# Side-chain changes in a minibinder against the sporulation protein YqfC

The target, YqfC from Bacillota: MPRVQNIKKQFARFMDLPSEAVMNTAEVRVVGHMEVTITNHRGLVEYTTTVVRVNSPQGTIVVSGKGLFIEYLSHDELKLGGKIAGIDLQ

The starting design, a 69-residue minibinder: MSKFERIKKRLEEKGIEVIEIEKEQTPEEVQKLMKIVQKNKKDAVILSPNIRAPLSSEKIKEVVREELQ

Structure prediction before any mutation:
């Protein structure tokens, strides 16, 4: 019999759903040039009004811009406002 | 009472610790607050008065959406 983990992995591929990677993968959403939401982050490394650096399971996410401020911060989600200039995945 | 204060009060009534942060934020302040939030996980959040919906947490999202309509 296949293990439960193997069944979930096969099902995710059929449904175009990420497997367990979604549960351990950071997501970045950008709304216009004014808002960035990062989910499943591993902590804030650096914050300034021009650069925000966040760890993720896949590497560091760097948001650059002007007047960046934190709208919302929890243990696994970050929401930034301001003028977004770029996002670099390191 | 402002919209932010109503949001804060309602979240606290639900057992969520709310830490208010102003729009002008320093790196040191943010790092301290981040450590607090990570330590408390689901029961602590940092909110700015300029927050916009939507948010990922259903509990927080519901309160914020109702107050920011």

The site centred on the target's strand from Phe69 to Leu73 and the loop that follows it. The binder's second strand and adjoining loop paired with this edge through backbone hydrogen bonds, while its second helix covered the target's Leu44, Tyr47, Ile70 and Leu73.

All structures and outcomes described here were computed, and none was measured. Each variant was compared with its parent, the best design up to that point.

## 1. Positions 25 and 54

With alanine in place of Gln25 and leucine in place of Pro54, the binder was predicted to bind more weakly. Loop residue Gln25 had lain against the target's Tyr47, Phe69 and Ile70 and hydrogen-bonded to the Ile70 backbone, which a methyl side chain cannot do. Pro54 had only grazed the target's Lys79. The variant could not be placed reliably, and either change may have been responsible.

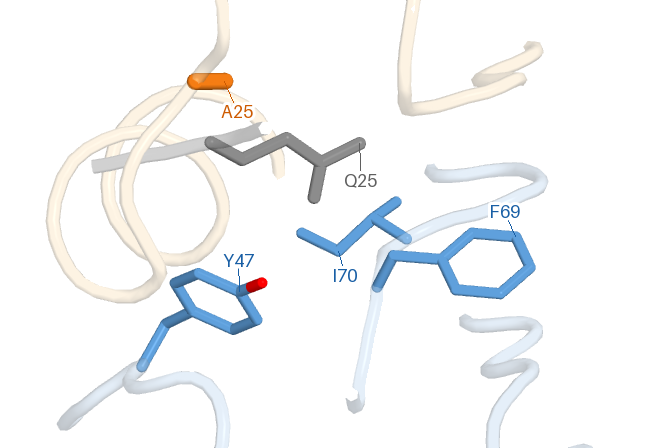
Alanine in place of Gln25, overlaid on the parent's pose near the target's Tyr47, Phe69 and Ile70, with the old side chain gray, the new one orange and target residues blue. The close-ups each come from a single predicted structure, whose polar contacts are dashed; the text follows the consensus of the predictions, so the two can differ.

## 2. Positions 41 and 48

Tyrosine in place of Lys41, together with glutamate in place of Ser48, was predicted to be damaging. The original loop residues made backbone hydrogen bonds to the target's His75 and Glu71, respectively. A new carboxylate beside Glu71 might be repelled, but the variant's pose was too uncertain to tell.

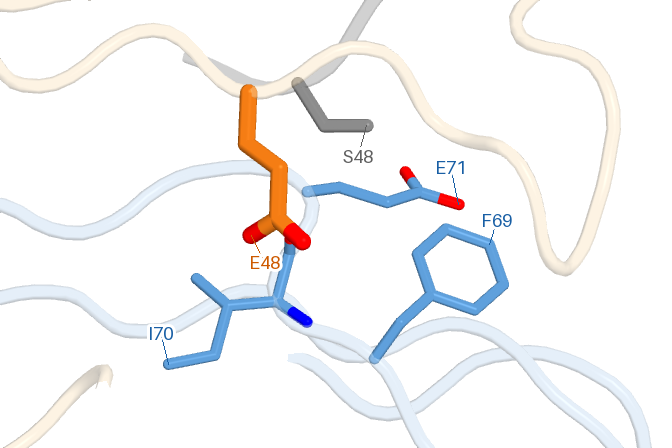
Glutamate in place of Ser48, overlaid on the parent's pose beside the target's Phe69, Ile70 and Glu71.

## 3. Position 33

Tyrosine in place of Leu33 greatly improved the modelled interface, and this variant became the parent. The leucine, in the second helix, had made no consistent target contact, and the tyrosine only brushed the target's Leu73. Elsewhere, the binder's Ile21 gained contact with the target's Ile70, while its Pro27 left the target's Tyr47. These shifts hardly explain so large a gain; perhaps the ring steadied the helix.

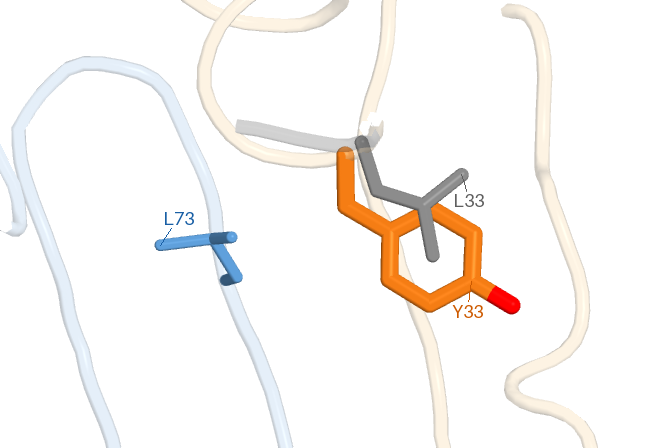
Tyrosine in place of Leu33, with the target's Leu73.

## 4. Positions 30 and 42

The modelled interface deteriorated sharply with isoleucine in place of Val30 and arginine in place of Lys42. In the helix, isoleucine kept valine's contacts with the target's Tyr47 and Ile70 but lost Leu44. Arginine, like lysine, merely skimmed the target's His75, and the neighbouring binder Lys41 lost its backbone hydrogen bond to that histidine. The extra bulk may have unseated the helix or the loop.

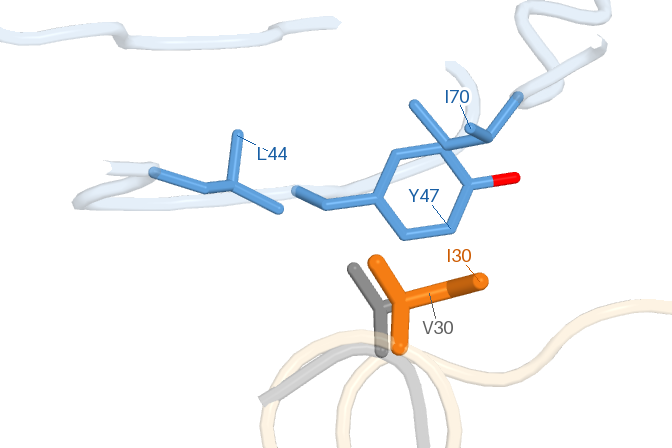
Isoleucine in place of Val30, with the target's Leu44, Tyr47 and Ile70.

## 5. Positions 26 and 47

A variant with isoleucine in place of Thr26 and arginine in place of Leu47 was predicted to bind much more weakly. Thr26 had been marginal to the target's Tyr47, whereas Leu47, on the pairing strand, rested against the target's Tyr72. No dependable pose emerged, though a charge could plausibly disturb that hydrophobic contact.

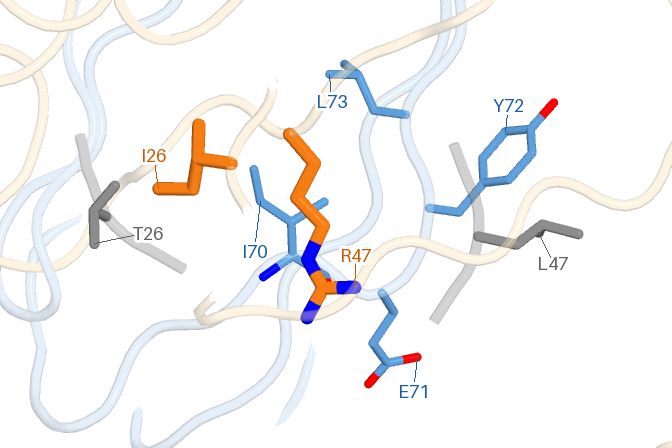
Arginine in place of Leu47 and isoleucine in place of Thr26, overlaid on the parent's pose near target residues Ile70 to Leu73.

## 6. Positions 45 and 56

Phenylalanine in place of Val45, combined with asparagine in place of Ser56, was predicted to be strongly deleterious. The binder's Val45 had met the target's Tyr72 from the strand, and Ser56 had hydrogen-bonded to the target's Glu77 through both backbone and side chain. Either larger residue might crowd its partner, but the binder's placement was unresolved.

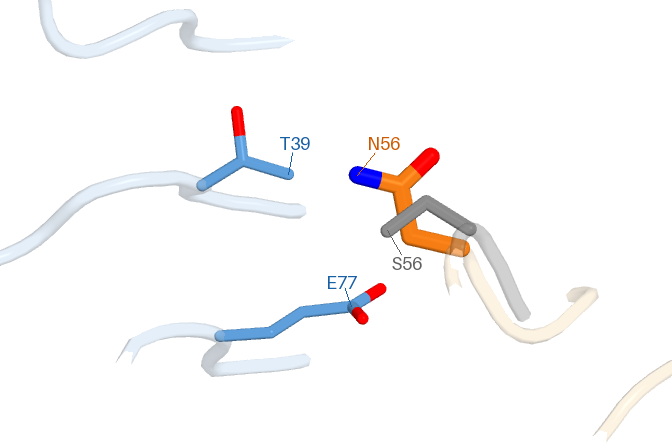
Asparagine in place of Ser56, overlaid on the parent's pose near the target's Thr39 and Glu77.

## 7. Position 37

Leucine in place of Val37 was predicted to weaken binding. This helix position retained the target's Leu73 and Ser74 but lost His75, and the binder's Met34 and Lys41 lost packing against the target's His41 and His75, respectively. New contacts from binder residues 51 and 52 to the target's Tyr72 and Lys79 did not compensate. Leucine probably fitted less well beside the target's loop.

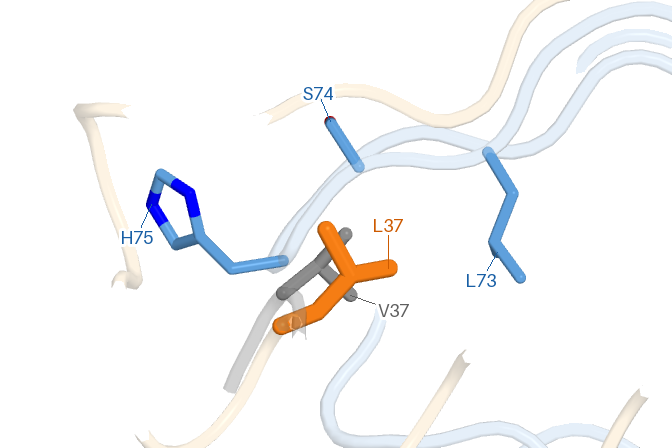
Leucine in place of Val37, with the target's Leu73, Ser74 and His75.

## 8. Positions 33 and 52

Phenylalanine in place of Tyr33 and lysine in place of Arg52 were together predicted to be very damaging. The first removed a hydroxyl from a ring near the target's Leu73; the second removed the guanidinium that formed a salt bridge with the target's Glu71. Keeping a ring and a positive charge was not enough for a well-defined pose, and the two effects could not be separated.

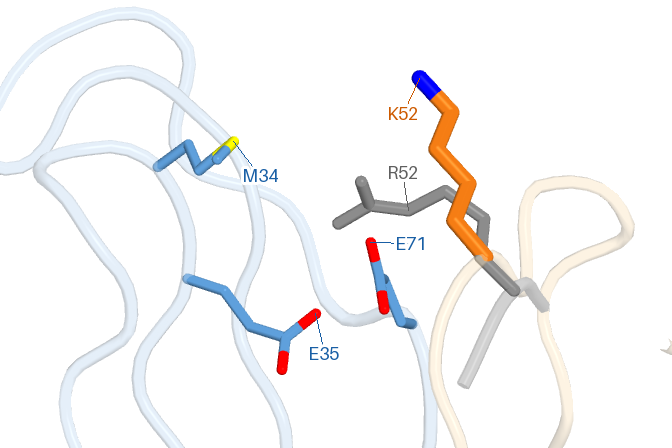
Lysine in place of Arg52, with the target's Met34, Glu35 and Glu71.

## 9. Position 33

Asparagine in place of Tyr33, on its own, made the modelled interface deteriorate severely. Tyrosine's contact with the target's Leu73 had been light, yet without it the binder had no reliable placement. Since leucine also fared much worse here, the large ring may support the binder's own structure in a way that neither smaller residue can.

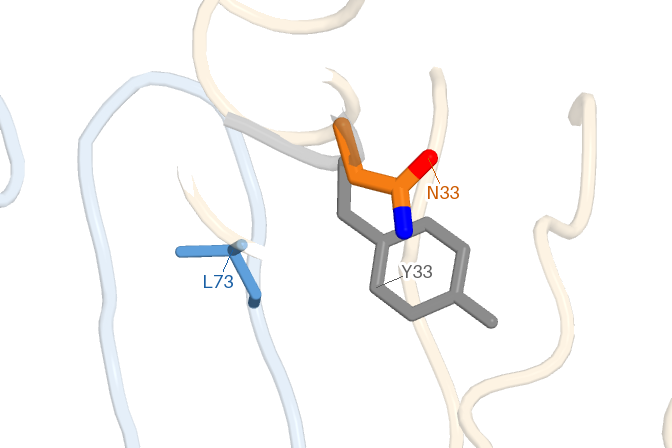
Asparagine in place of Tyr33, with the target's Leu73.

## 10. Positions 47 and 52

Predicted binding fell steeply with arginine in place of Leu47 and tyrosine in place of Arg52. The pair gave up the leucine against the target's Tyr72 and the charge that engaged the target's Glu71, and the pose became uncertain. Arg47 had now featured in two poor variants, though never alone.

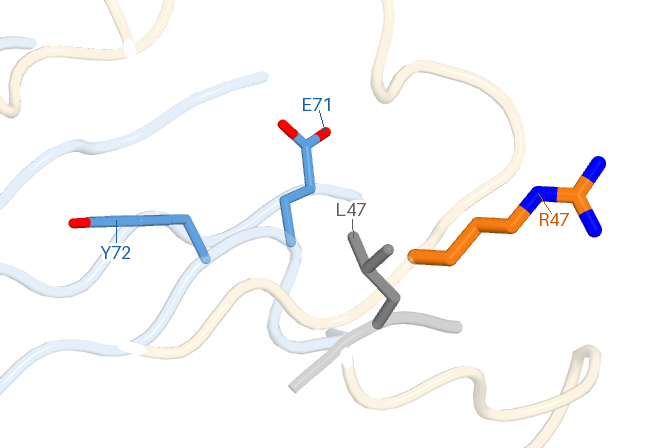
Arginine in place of Leu47, with the target's Glu71 and Tyr72.

## 11. Positions 41 and 57

With proline in place of Lys41 and aspartate in place of Ser57, the binder was predicted to bind more tightly, and both changes were carried forward. Proline preserved the packing and backbone hydrogen bond with the target's His75, and may have stiffened its loop. Where serine had scarcely reached the target, aspartate hydrogen-bonded to Tyr72 and, through a backbone bond, to Glu77. This may have outweighed its proximity to the target's like-charged Asp76, although neither change was tested singly.

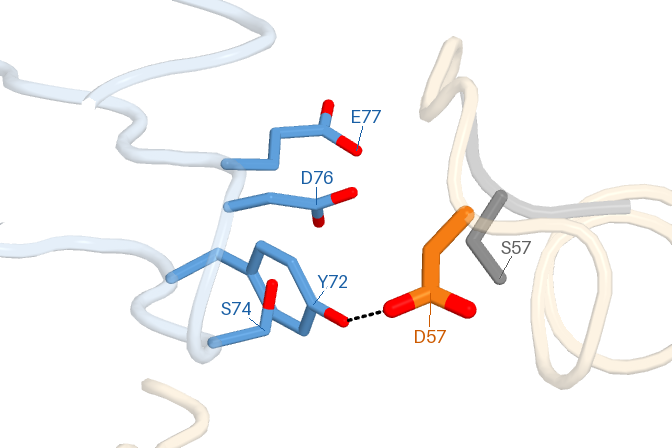
Aspartate in place of Ser57, with the target's Tyr72, Ser74, Asp76 and Glu77.

## 12. Position 55

Lysine in place of Leu55 was predicted to be highly deleterious. The loop leucine had nestled against the target's Tyr72 and Lys79. Lysine instead formed a salt bridge with the target's Glu27, touched Thr39 and made a backbone hydrogen bond to Glu77, while the binder's Asp57 lost its own bond to Glu77. The new polar contacts apparently could not replace the hydrophobic packing.

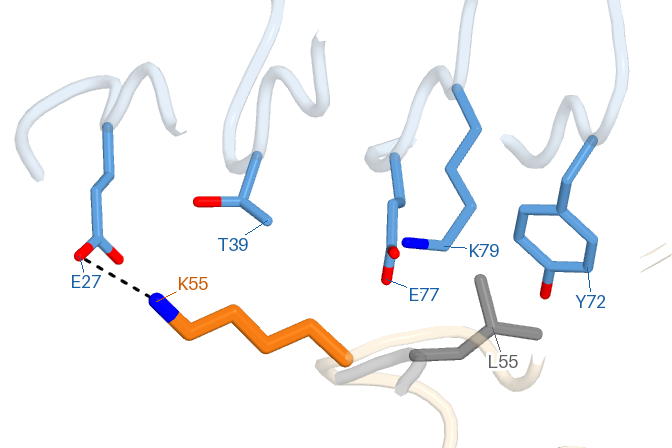
Lysine in place of Leu55, with the target's Glu27, Thr39, Tyr72, Glu77 and Lys79.

## 13. Positions 25 and 51

The combination of lysine in place of Gln25 and asparagine in place of Ile51 was predicted to bind far more weakly. It put a charge where glutamine had met the target's Tyr47, Phe69 and Ile70, and made polar a loop residue at the fringe of the target's Glu71, Tyr72 and Lys79. Without a trustworthy pose, the cause remained open.

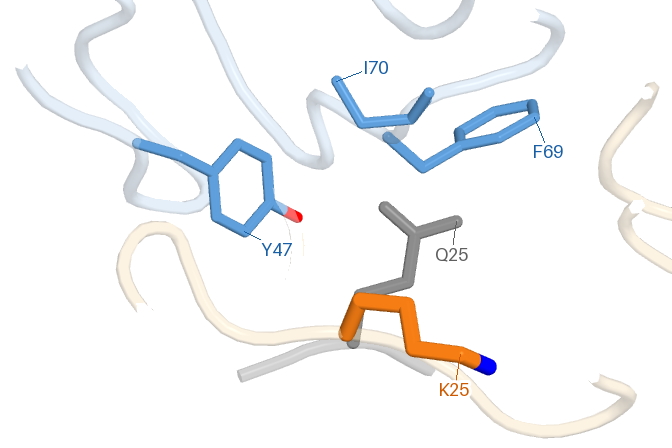
Lysine in place of Gln25, overlaid on the parent's pose near the target's Tyr47, Phe69 and Ile70.

## 14. Positions 25 and 47

Leucine in place of Gln25 with serine in place of Leu47 was predicted to do substantial damage, and again left the pose undetermined. Leucine cannot supply the side-chain hydrogen bond to the target's Ile70 backbone. Leu47 touched the target's Glu71 and Tyr72 only lightly in this parent, so any cost of serine might lie within the binder's fold.

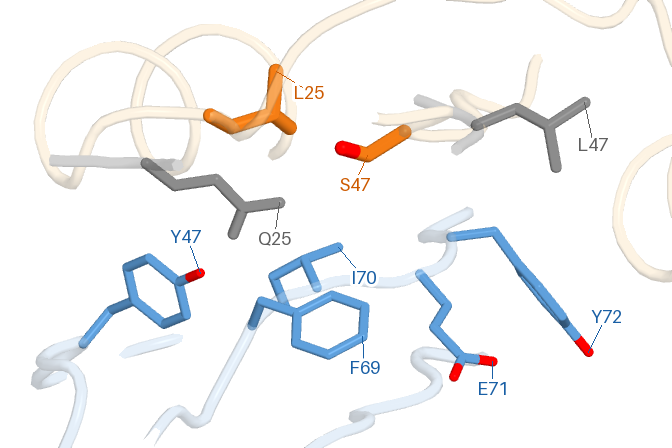
Leucine in place of Gln25 and serine in place of Leu47, with the target's Tyr47 and Phe69 to Tyr72.

## 15. Positions 31 and 54

Methionine in place of Gln31 and tryptophan in place of Pro54 made the modelled interface deteriorate. The helix glutamine had hydrogen-bonded to the backbone of the target's Leu44 and Val45; methionine could only lie against them and Glu46. Tryptophan kept the backbone bond to the target's Lys79 and reached Arg29, but the binder's Asp57 lost its bond to the target's Glu77. Trading hydrogen bonds for added surface seems not to have paid.

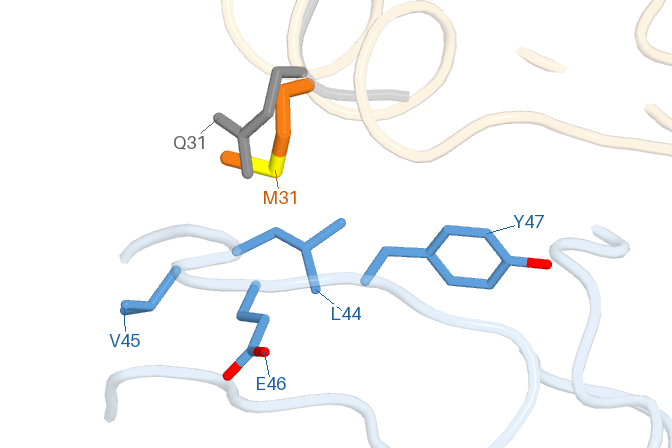
Methionine in place of Gln31, with target residues Leu44 to Tyr47.

## 16. Positions 37 and 47

Much weaker binding was predicted for alanine in place of Val37 with phenylalanine in place of Leu47. Alanine kept the target's Ser74 but, like leucine earlier, lost His75. Phenylalanine made fuller contact with the target's Tyr72, yet the binder's Leu55 and Asp57 lost their contacts with the target's Lys79 and Glu77, respectively. The ring may have displaced that loop, though the alanine could also have contributed.

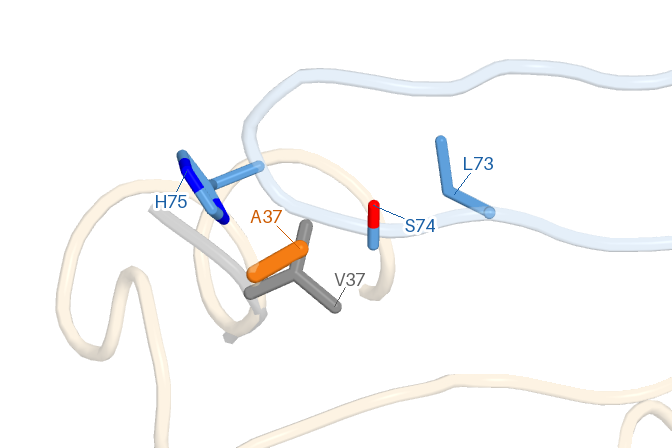
Alanine in place of Val37, with the target's Leu73, Ser74 and His75.

## 17. Position 38

Leucine in place of Gln38 was predicted to be neutral, and the parent was retained. This helix position exchanged glancing contacts with the target's Arg42 and Gly43 for one with His75, while the binder's Val37 gained the target's Leu73. It probably lay too near the rim for the change in polarity to matter.

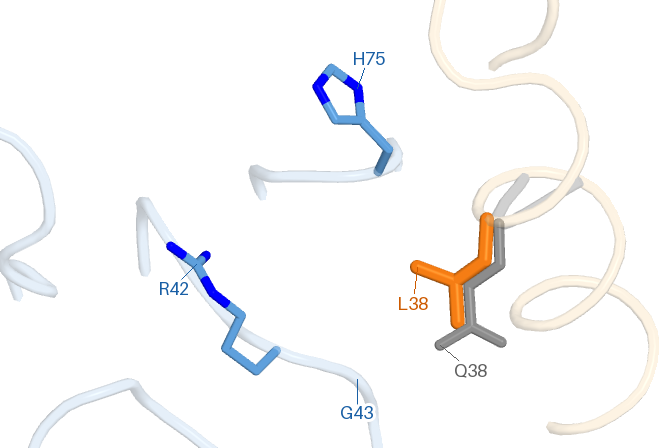
Leucine in place of Gln38, with the target's Arg42, Gly43 and His75.

## 18. Positions 46 and 60

Valine in place of Ile46 and threonine in place of Ile60 were jointly predicted to be advantageous, and both were kept. Valine maintained the strand's backbone pairing and side-chain contact with the target's Leu73. Threonine still lay against the target's Tyr72 and added a hydrogen bond to it, a plausible but unisolated source of the gain. The binder's Val37 lost the target's His75, so that contact was evidently not essential.

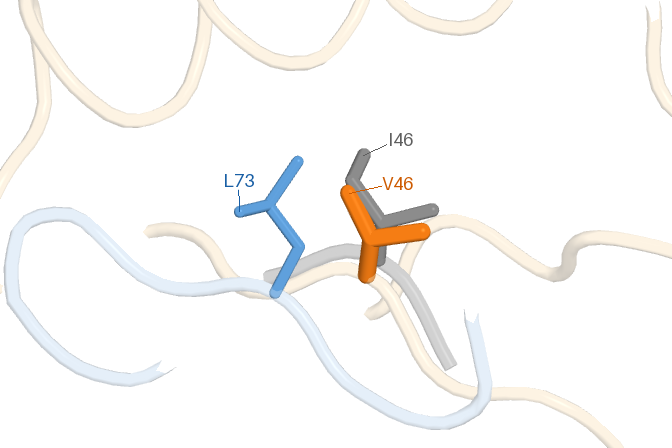
Valine in place of Ile46, with the target's Leu73.

## The final design and what the target asks of a binder

The last variant was the best overall: MSKFERIKKRLEEKGIEVIEIEKEQTPEEVQKYMKIVQKNPKDAVVLSPNIRAPLSDEKTKEVVREELQ

It differed from the start by Tyr33, Pro41, Val46, Asp57 and Thr60, and was predicted to bind far more tightly, with a confidently modelled interface.

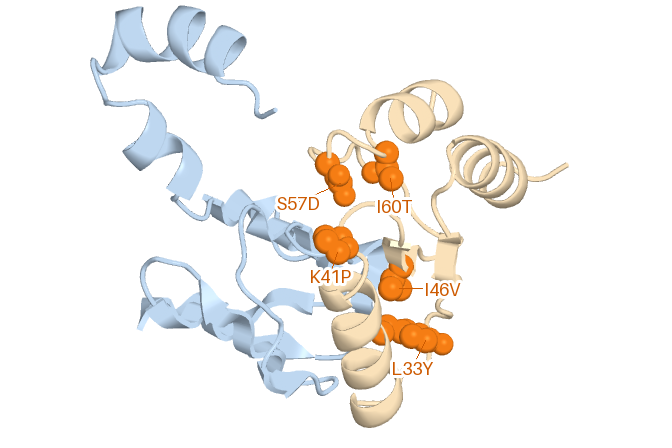
The final complex, with the target pale blue, the binder pale orange and the side chains that differ from the start as orange spheres.

The predictions favored a binder whose residues 46 and 48 pair with the backbone of the target's Leu73 and Glu71, with Arg52 supplying a salt bridge to Glu71. Around the target's Tyr72, they favored aliphatic binder residues at 45, 47 and especially 55, joined by small hydrogen-bonding side chains at 57 and 60. In the helix, the best design combined tyrosine at 33 and valine at 37, both supported by single changes, with Val30 and Met34 covering the target's hydrophobic patch. Glutamines at binder positions 25 and 31 reached exposed target backbone, and Pro41 held the target's His75.

The clearest things to avoid were lysine at 55, leucine or asparagine at 33, and leucine at 37. Variants that replaced Gln25, Gln31, Leu47 or Arg52 were also all predicted to bind more weakly, but each carried a second change, so those preferences are less certain.